The target is a bacterial thioredoxin-like fold domain-containing protein.

Target sequence: MLLSDYSLNIRNEEYPKGNLSSQNILIEYGDYECPYSRLGYRYVQKFLKEEADLKFIFRHFPIKKKHPHAEMCAEAALCAGDQGKFWEMHDLMFADNQNLSRERLEEFAQELDLDRRKFHVDLDSHIFLSWVQQDFRSGVKNGVNDTPTFFMNETKYEGKLAYKELLAFITNHKLS

Starting minibinder: QNFDVSKAAEVEEEDLEFFVKSFFAVPELIEIAPFIAESGQAYALKISTDPADKGKAYLIVDGKRLLKTADEVIEYVRER

Modelled complex:
Amino acid sequence: MLLSDYSLNIRNEEYPKGNLSSQNILIEYGDYECPYSRLGYRYVQKFLKEEADLKFIFRHFPIKKKHPHAEMCAEAALCAGDQGKFWEMHDLMFADNQNLSRERLEEFAQELDLDRRKFHVDLDSHIFLSWVQQDFRSGVKNGVNDTPTFFMNETKYEGKLAYKELLAFITNHKLS
Amino acid sequence: QNFDVSKAAEVEEEDLEFFVKSFFAVPELIEIAPFIAESGQAYALKISTDPADKGKAYLIVDGKRLLKTADEVIEYVRER
Repeated sequence: MLLSDYSLNIRNEEYPKGNLSSQNILIEYGDYECPYSRLGYRYVQKFLKEEADLKFIFRHFPIKKKHPHAEMCAEAALCAGDQGKFWEMHDLMFADNQNLSRERLEEFAQELDLDRRKFHVDLDSHIFLSWVQQDFRSGVKNGVNDTPTFFMNETKYEGKLAYKELLAFITNHKLS
Repeated sequence: QNFDVSKAAEVEEEDLEFFVKSFFAVPELIEIAPFIAESGQAYALKISTDPADKGKAYLIVDGKRLLKTADEVIEYVRER
């Protein structure tokens, strides 16, 4: 039971997107500084537009050795989420083709009209680092070793990062 | 120059610019990023550790390494 709480069960504090009533859950483990995760972001937007009966959860898997700001970006998404703007910050960070520096994240906070002092203080004090670490550990436990990694209804996608192949996998693993 | 095609993303034309610019935007070393263009041609992007190559990366194709900017990579792939 405790192991399932670290694995693929949705936690109450998480931010679902798409069809929030759906029994069909797509989970992505991703990294805001990973070009492949950014490609995955484009694919997820398309999946959700095609109106699959689909609930989407993004989990943080910052590869700190490769991506120096990835952990800070993950924390920033959650800081924005605490102010009701998780998906808006997520979209800005994944769509941005510039360096995701601390200054850039503060610019996003301003663009989203966040309480900027709260955003700054929360990010500096790492109040959401434990959430990022929980996501990372759950990824490792579920066999995530790179980003993006997708799970559809608890089944890991083992194919290539290819739009049509991943869409077929999602469709084939939907519950009736 | 050999790279593992099994790790290659299949990048559709509408996503090519986004993907290439994403590779160039990361400040740390993504050592190599293989991809398959919509044409079916396999490529890889690989960083250069030479400071003189700032703003450029290697495009690996058909066993050759071509030193290019992001815009030059995009143009090269689109011409195929």

All structures and binding outcomes here come from computed models of the complex, not from measurement.

## Mutant 1

Upon E12N+E14Q+L29N, the complex is predicted to form about as readily as with the starting design. Binder Q14 keeps the backbone hydrogen bond to target R42 but, being neutral, gives up the salt bridge to K46, which binder D15 also loses. Binder positions 12 and 29 were marginal and remain so. New contacts from binder K21 to target N97 and binder F23 to target P35 may compensate. The starting design remains the running best.

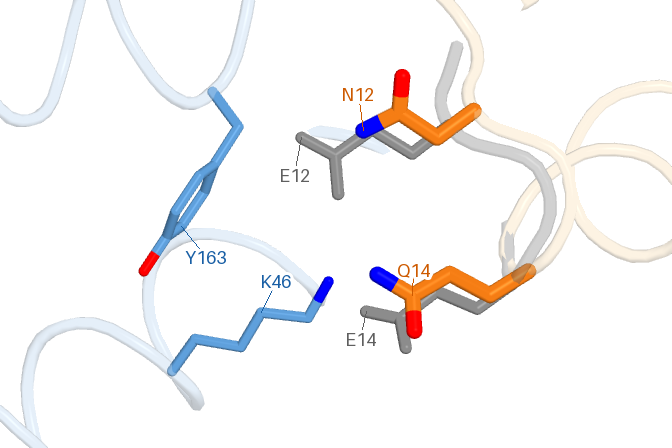
E14Q and E12N near target K46 and Y163, with old side chains gray, new ones orange and target residues blue. In every panel, a dashed line is a polar contact in that particular model; the description keeps to bonds found in a majority of the models.

## Mutant 2

Here A8L+L29I is examined, and predicted binding is diminished. Binder L8 only grazes target K160, as the alanine did, while I29 now rests against target K66. No contact is lost, so the contacts do not explain the decline. The pair is dropped.

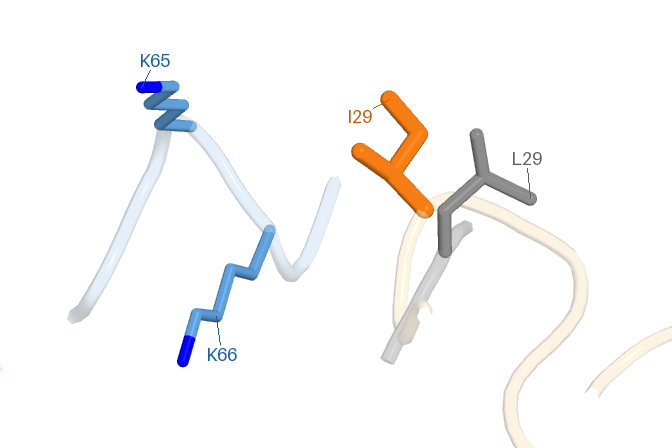
L29I beside target K65 and K66.

## Mutant 3

Bottom line on S6D+F18L+E28D: poorer predicted binding. In the binder's first helix, F18 lies against target R38, R42 and A95. Leucine keeps the arginines but no longer reaches A95, suggesting that the broad ring fills this site better. Binder D6 and D28 hardly engage the target, and the salt bridge from binder D15 to target K46 disappears. None of the substitutions is kept.

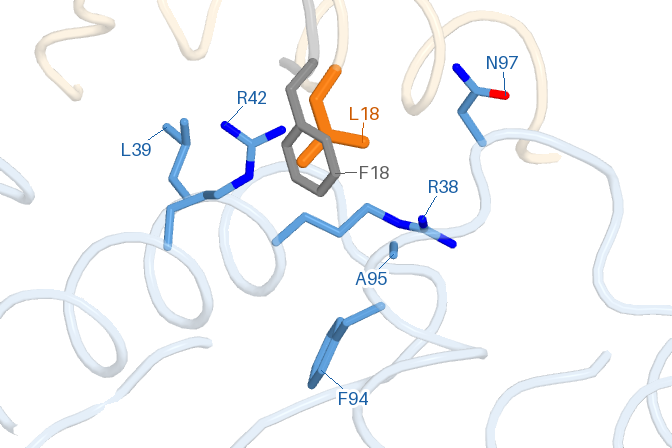
F18L among target R38, R42, A95 and their neighbors.

## Mutant 4

Should the binder carry E10L+V11I+S22N, its affinity is expected to fall sharply. Binder loop residue E10 forms a salt bridge with target K160; leucine keeps the backbone pairing with L161 but loses both that bridge and the backbone hydrogen bond to Y43. Binder I11 stays peripheral. Binder N22 adds hydrogen bonds to target P35 and R38, yet nearby F18 loses target A95 and F19 loses P35 and L39. The added polar bonds may come at the expense of the helix's aromatic packing. The running best is unchanged.

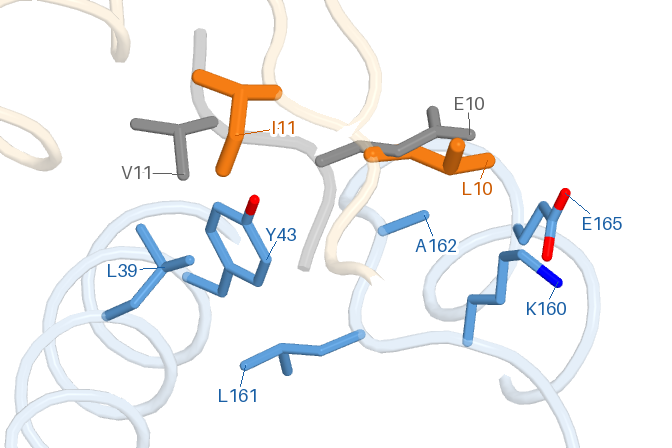
E10L and V11I near target L39, Y43, K160 and L161.

## Mutant 5

The modeled complex suggests that V11N+D15E, versus the running best, greatly loosens binding. The mutant cannot be placed reliably, so only its former contacts are informative. Binder D15 sat against target L39 and paired with R42 and K46, while V11 brushed L39 and Y43. Glutamate may be too long despite its matching charge, or asparagine too polar for that hydrophobic edge. Both are discarded.

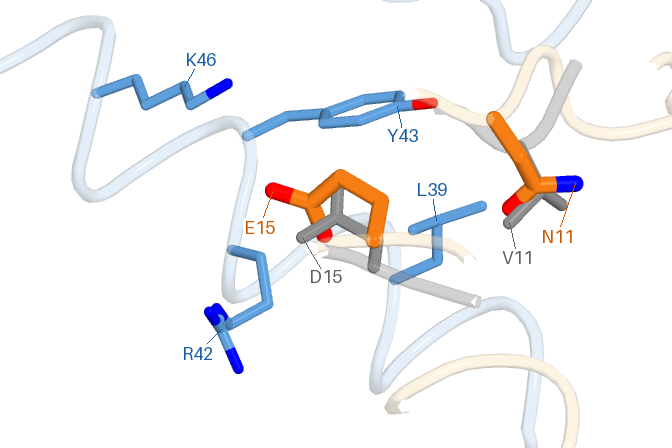
D15E and V11N facing target L39, R42, Y43 and K46.

## Mutant 6

S22D+A25E+A33G is a large predicted loss for binding. No dependable binding mode emerges. Binder S22 fitted against target P35 and R38, A25 against N97, and A33 against Y36. Carboxylates may be hard to accommodate where small neutral residues sat, and glycine removes a methyl contact while making a strand more flexible. The set is not retained.

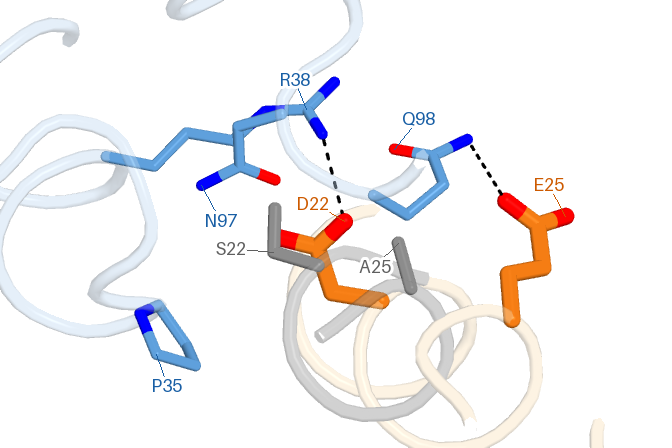
S22D and A25E near target P35, R38, N97 and Q98.

## Mutant 7

Upon E12I+E14Q, the complex is predicted to form far less readily. Its geometry is uncertain. E14Q removes the charge that paired with target K46, but mutant 1 tolerated that. Suspicion therefore falls on the hydrophobic isoleucine at binder position 12, formerly at the fringe of target K46 and Y163, or on the combination, since mutant 1 also had L29N. The running best stands.

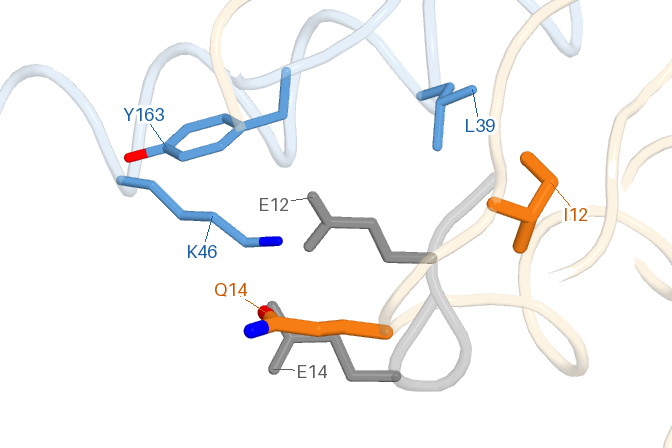
E14Q and E12I laid onto the earlier design's pose, near target L39, K46 and Y163.

## Mutant 8

Here E10W+V11F is examined, and predicted binding is greatly diminished. Binder W10 lies against target K160 and A162 and keeps the L161 backbone pairing, but the salt bridge and the Y43 hydrogen bond go. Binder F11 gains contact with target L39. The helix appears to shift: binder D15 trades target K46 for Y43, and binder F18 trades A95 for L39. Extra aromatic surface seems not to replace the lost charge pairs, and neither substitution is kept.

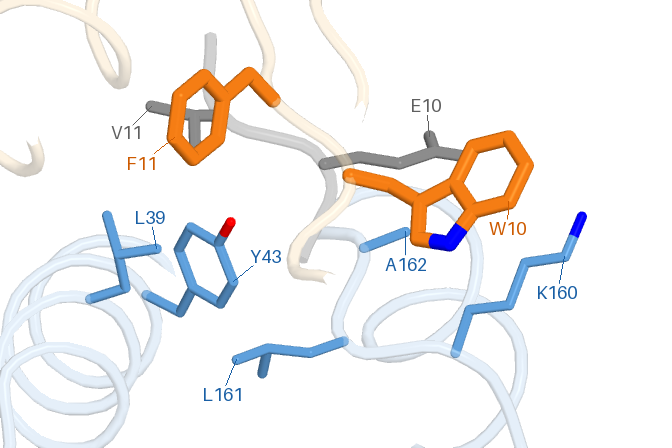
E10W and V11F near target L39, Y43, K160 and A162.

## Mutant 9

Bottom line on E10Q+S22V+I30N: much poorer predicted binding. The model finds no convincing placement. On the binder, Q10 lacks the charge for target K160, V22 brings a branched side chain to the serine's spot by P35 and R38, and N30 replaces a hydrophobic contact with P35 and H67. Any of these could be responsible, and all are dropped.

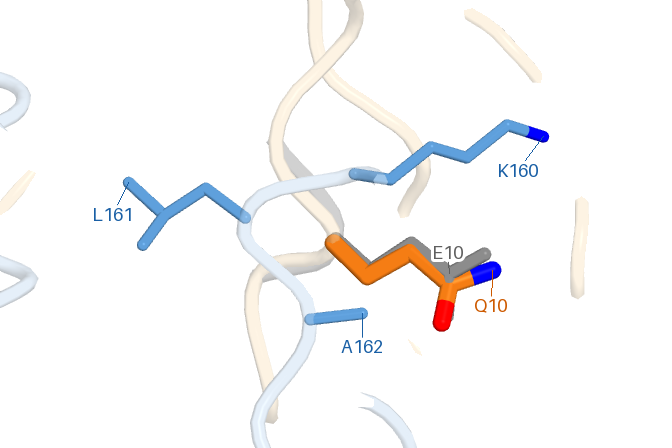
E10Q beside target K160, L161 and A162.

## Mutant 10

Should the binder carry K21Y+S22I+F23Q, its affinity is expected to drop steeply. The docking is unreliable. Binder K21 and F23 only skimmed target N97 and P35, respectively, whereas S22 made firm contact. Every replacement of S22 so far has been larger and has accompanied a large predicted loss, which hints at limited room, although none was tested alone. The running best stays.

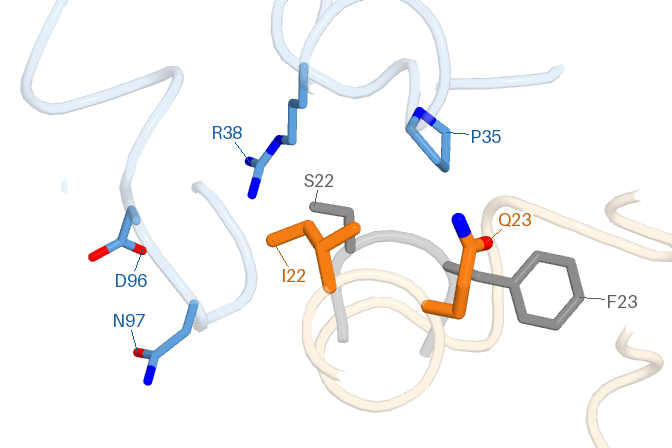
S22I and F23Q near target P35, R38 and N97.

## Mutant 11

The modeled complex suggests that A8W+A9I+F18Q, versus the running best, loosens binding severely. No trustworthy arrangement is found. Binder A8 was peripheral, but A9 nestled against target Y36 and L161, where isoleucine may not fit. Binder Q18 lacks the ring that covered target R38, R42 and A95, so the result is consistent with mutant 3. The set is discarded.

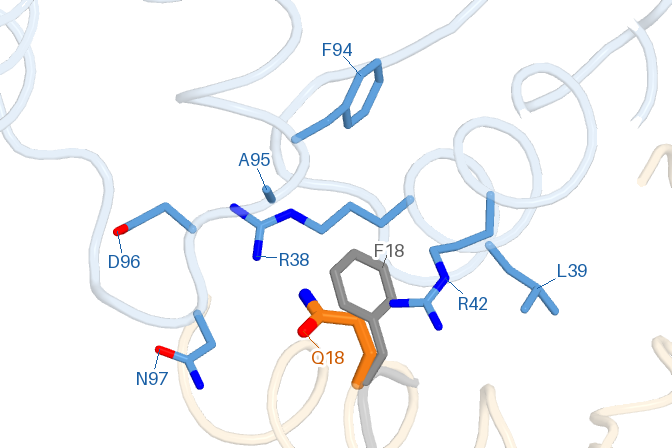
F18Q laid onto the earlier design's pose, among target R38, R42 and A95.

## Mutant 12

S6E+A8F+E10I is a predicted loss for binding. Binder I10 preserves the backbone hydrogen bonds to target Y43 and L161 and touches K160 and A162, but cannot form the salt bridge. Binder E6 and F8 still only graze target K160, and binder I30 loses target H67. The missing charge is a plausible cause, so far absent from every mutant at position 10. Nothing is carried forward.

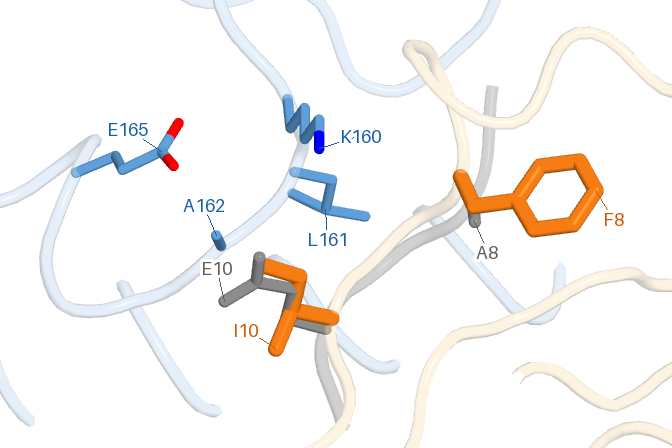
E10I and A8F near target K160, L161, A162 and E165.

## Mutant 13

Upon A9D+F23W, the complex is predicted to form much less readily. The binder's position is poorly defined. Aspartate puts a charge where binder A9 met the hydrophobic side chains of target Y36 and L161; together with mutant 11, this suggests a site suited to something small and nonpolar. The bulkier binder W23, near target P35, could also contribute. Both are dropped.

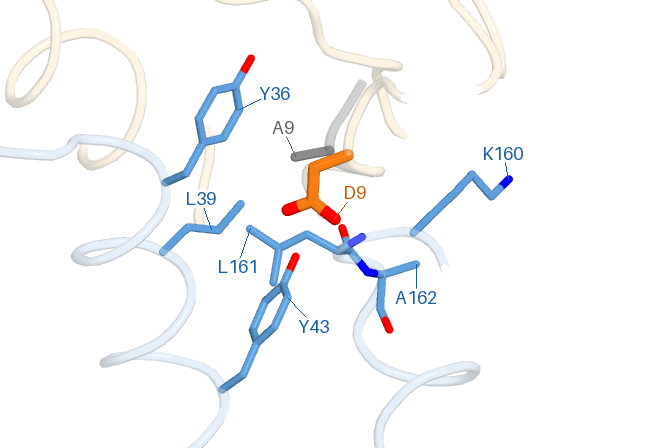
A9D laid onto the earlier design's pose, near target Y36, L39 and L161.

## Mutant 14

Here A33V+I60E is examined, and predicted binding is enhanced. In the binder's first strand, V33 touches target P35 as well as the Y36 that alanine reached. Valine suits strands and offers more nonpolar surface to these rings. Binder E31 gains a salt bridge with target K66, while binder S22, V26 and I30 lose P35. Binder E60 has no lasting target contact, so valine is the likelier cause, though it was not isolated. This mutant becomes the running best.

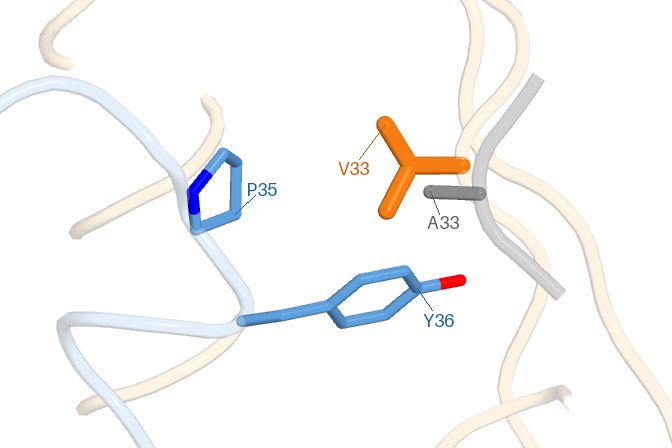
A33V against target P35 and Y36.

## Mutant 15

Bottom line on E10D+A42V+I47M: improved predicted binding over mutant 14. Binder D10 keeps the salt bridge to target K160 and the backbone bonds to Y43 and L161, and now also rests against K160. The shorter acid may fit more snugly, despite lying near the like-charged target E165. Binder V42 and M47 are away from the interface but could act through the fold, and binder V33 loses target P35. All three substitutions are carried forward.

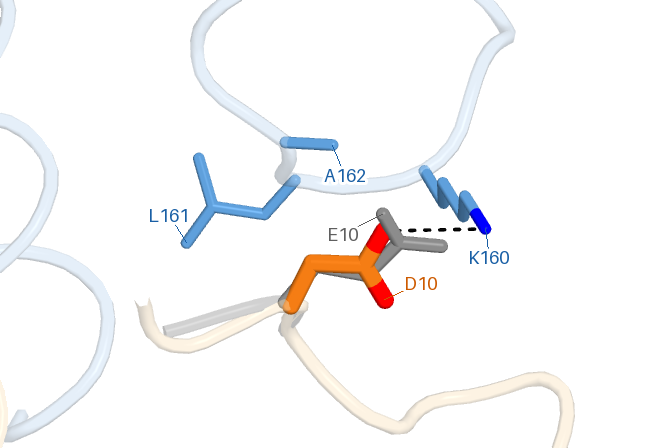
E10D beside target K160, L161 and A162.

## Final design

The overall best is mutant 15, carrying E10D+A33V+A42V+I47M+I60E. It has a confidently modeled interface and is predicted to bind far better than the starting design.

Final sequence: QNFDVSKAADVEEEDLEFFVKSFFAVPELIEIVPFIAESGQVYALKMSTDPADKGKAYLEVDGKRLLKTADEVIEYVRER

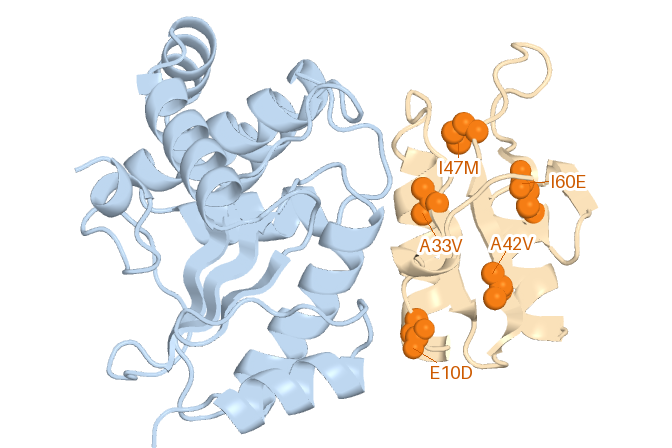
The final complex, with the target pale blue, the binder pale orange and side chains that differ from the start as orange spheres.

## What the target wants

The predictions favor acidic binder residues opposite the target's basic ones. Binder position 10 needs an acid for target K160, with its backbone paired to L161, and D15 serves target R42 and K46. Binder E14 also pairs with K46, though its charge can be dispensable. At the edges of the final model, binder E31 meets target K66 and binder K7 meets target D146.

Between these, the models favor aromatic rings: binder F18 over target R38, R42 and A95, and binder F19 over P35, Y36 and L39. They also favor small neutral residues at binder positions 9 and 22, and valine at 33, against target Y36 and next to the backbone hydrogen bond from binder P34.

The predictions argue against neutralizing binder position 10, enlarging 9 or 22, and replacing F18. Changes to V11 and added bulk at 8 also appear only in mutants predicted to bind worse. Because substitutions always came in groups, each of these preferences is an inference.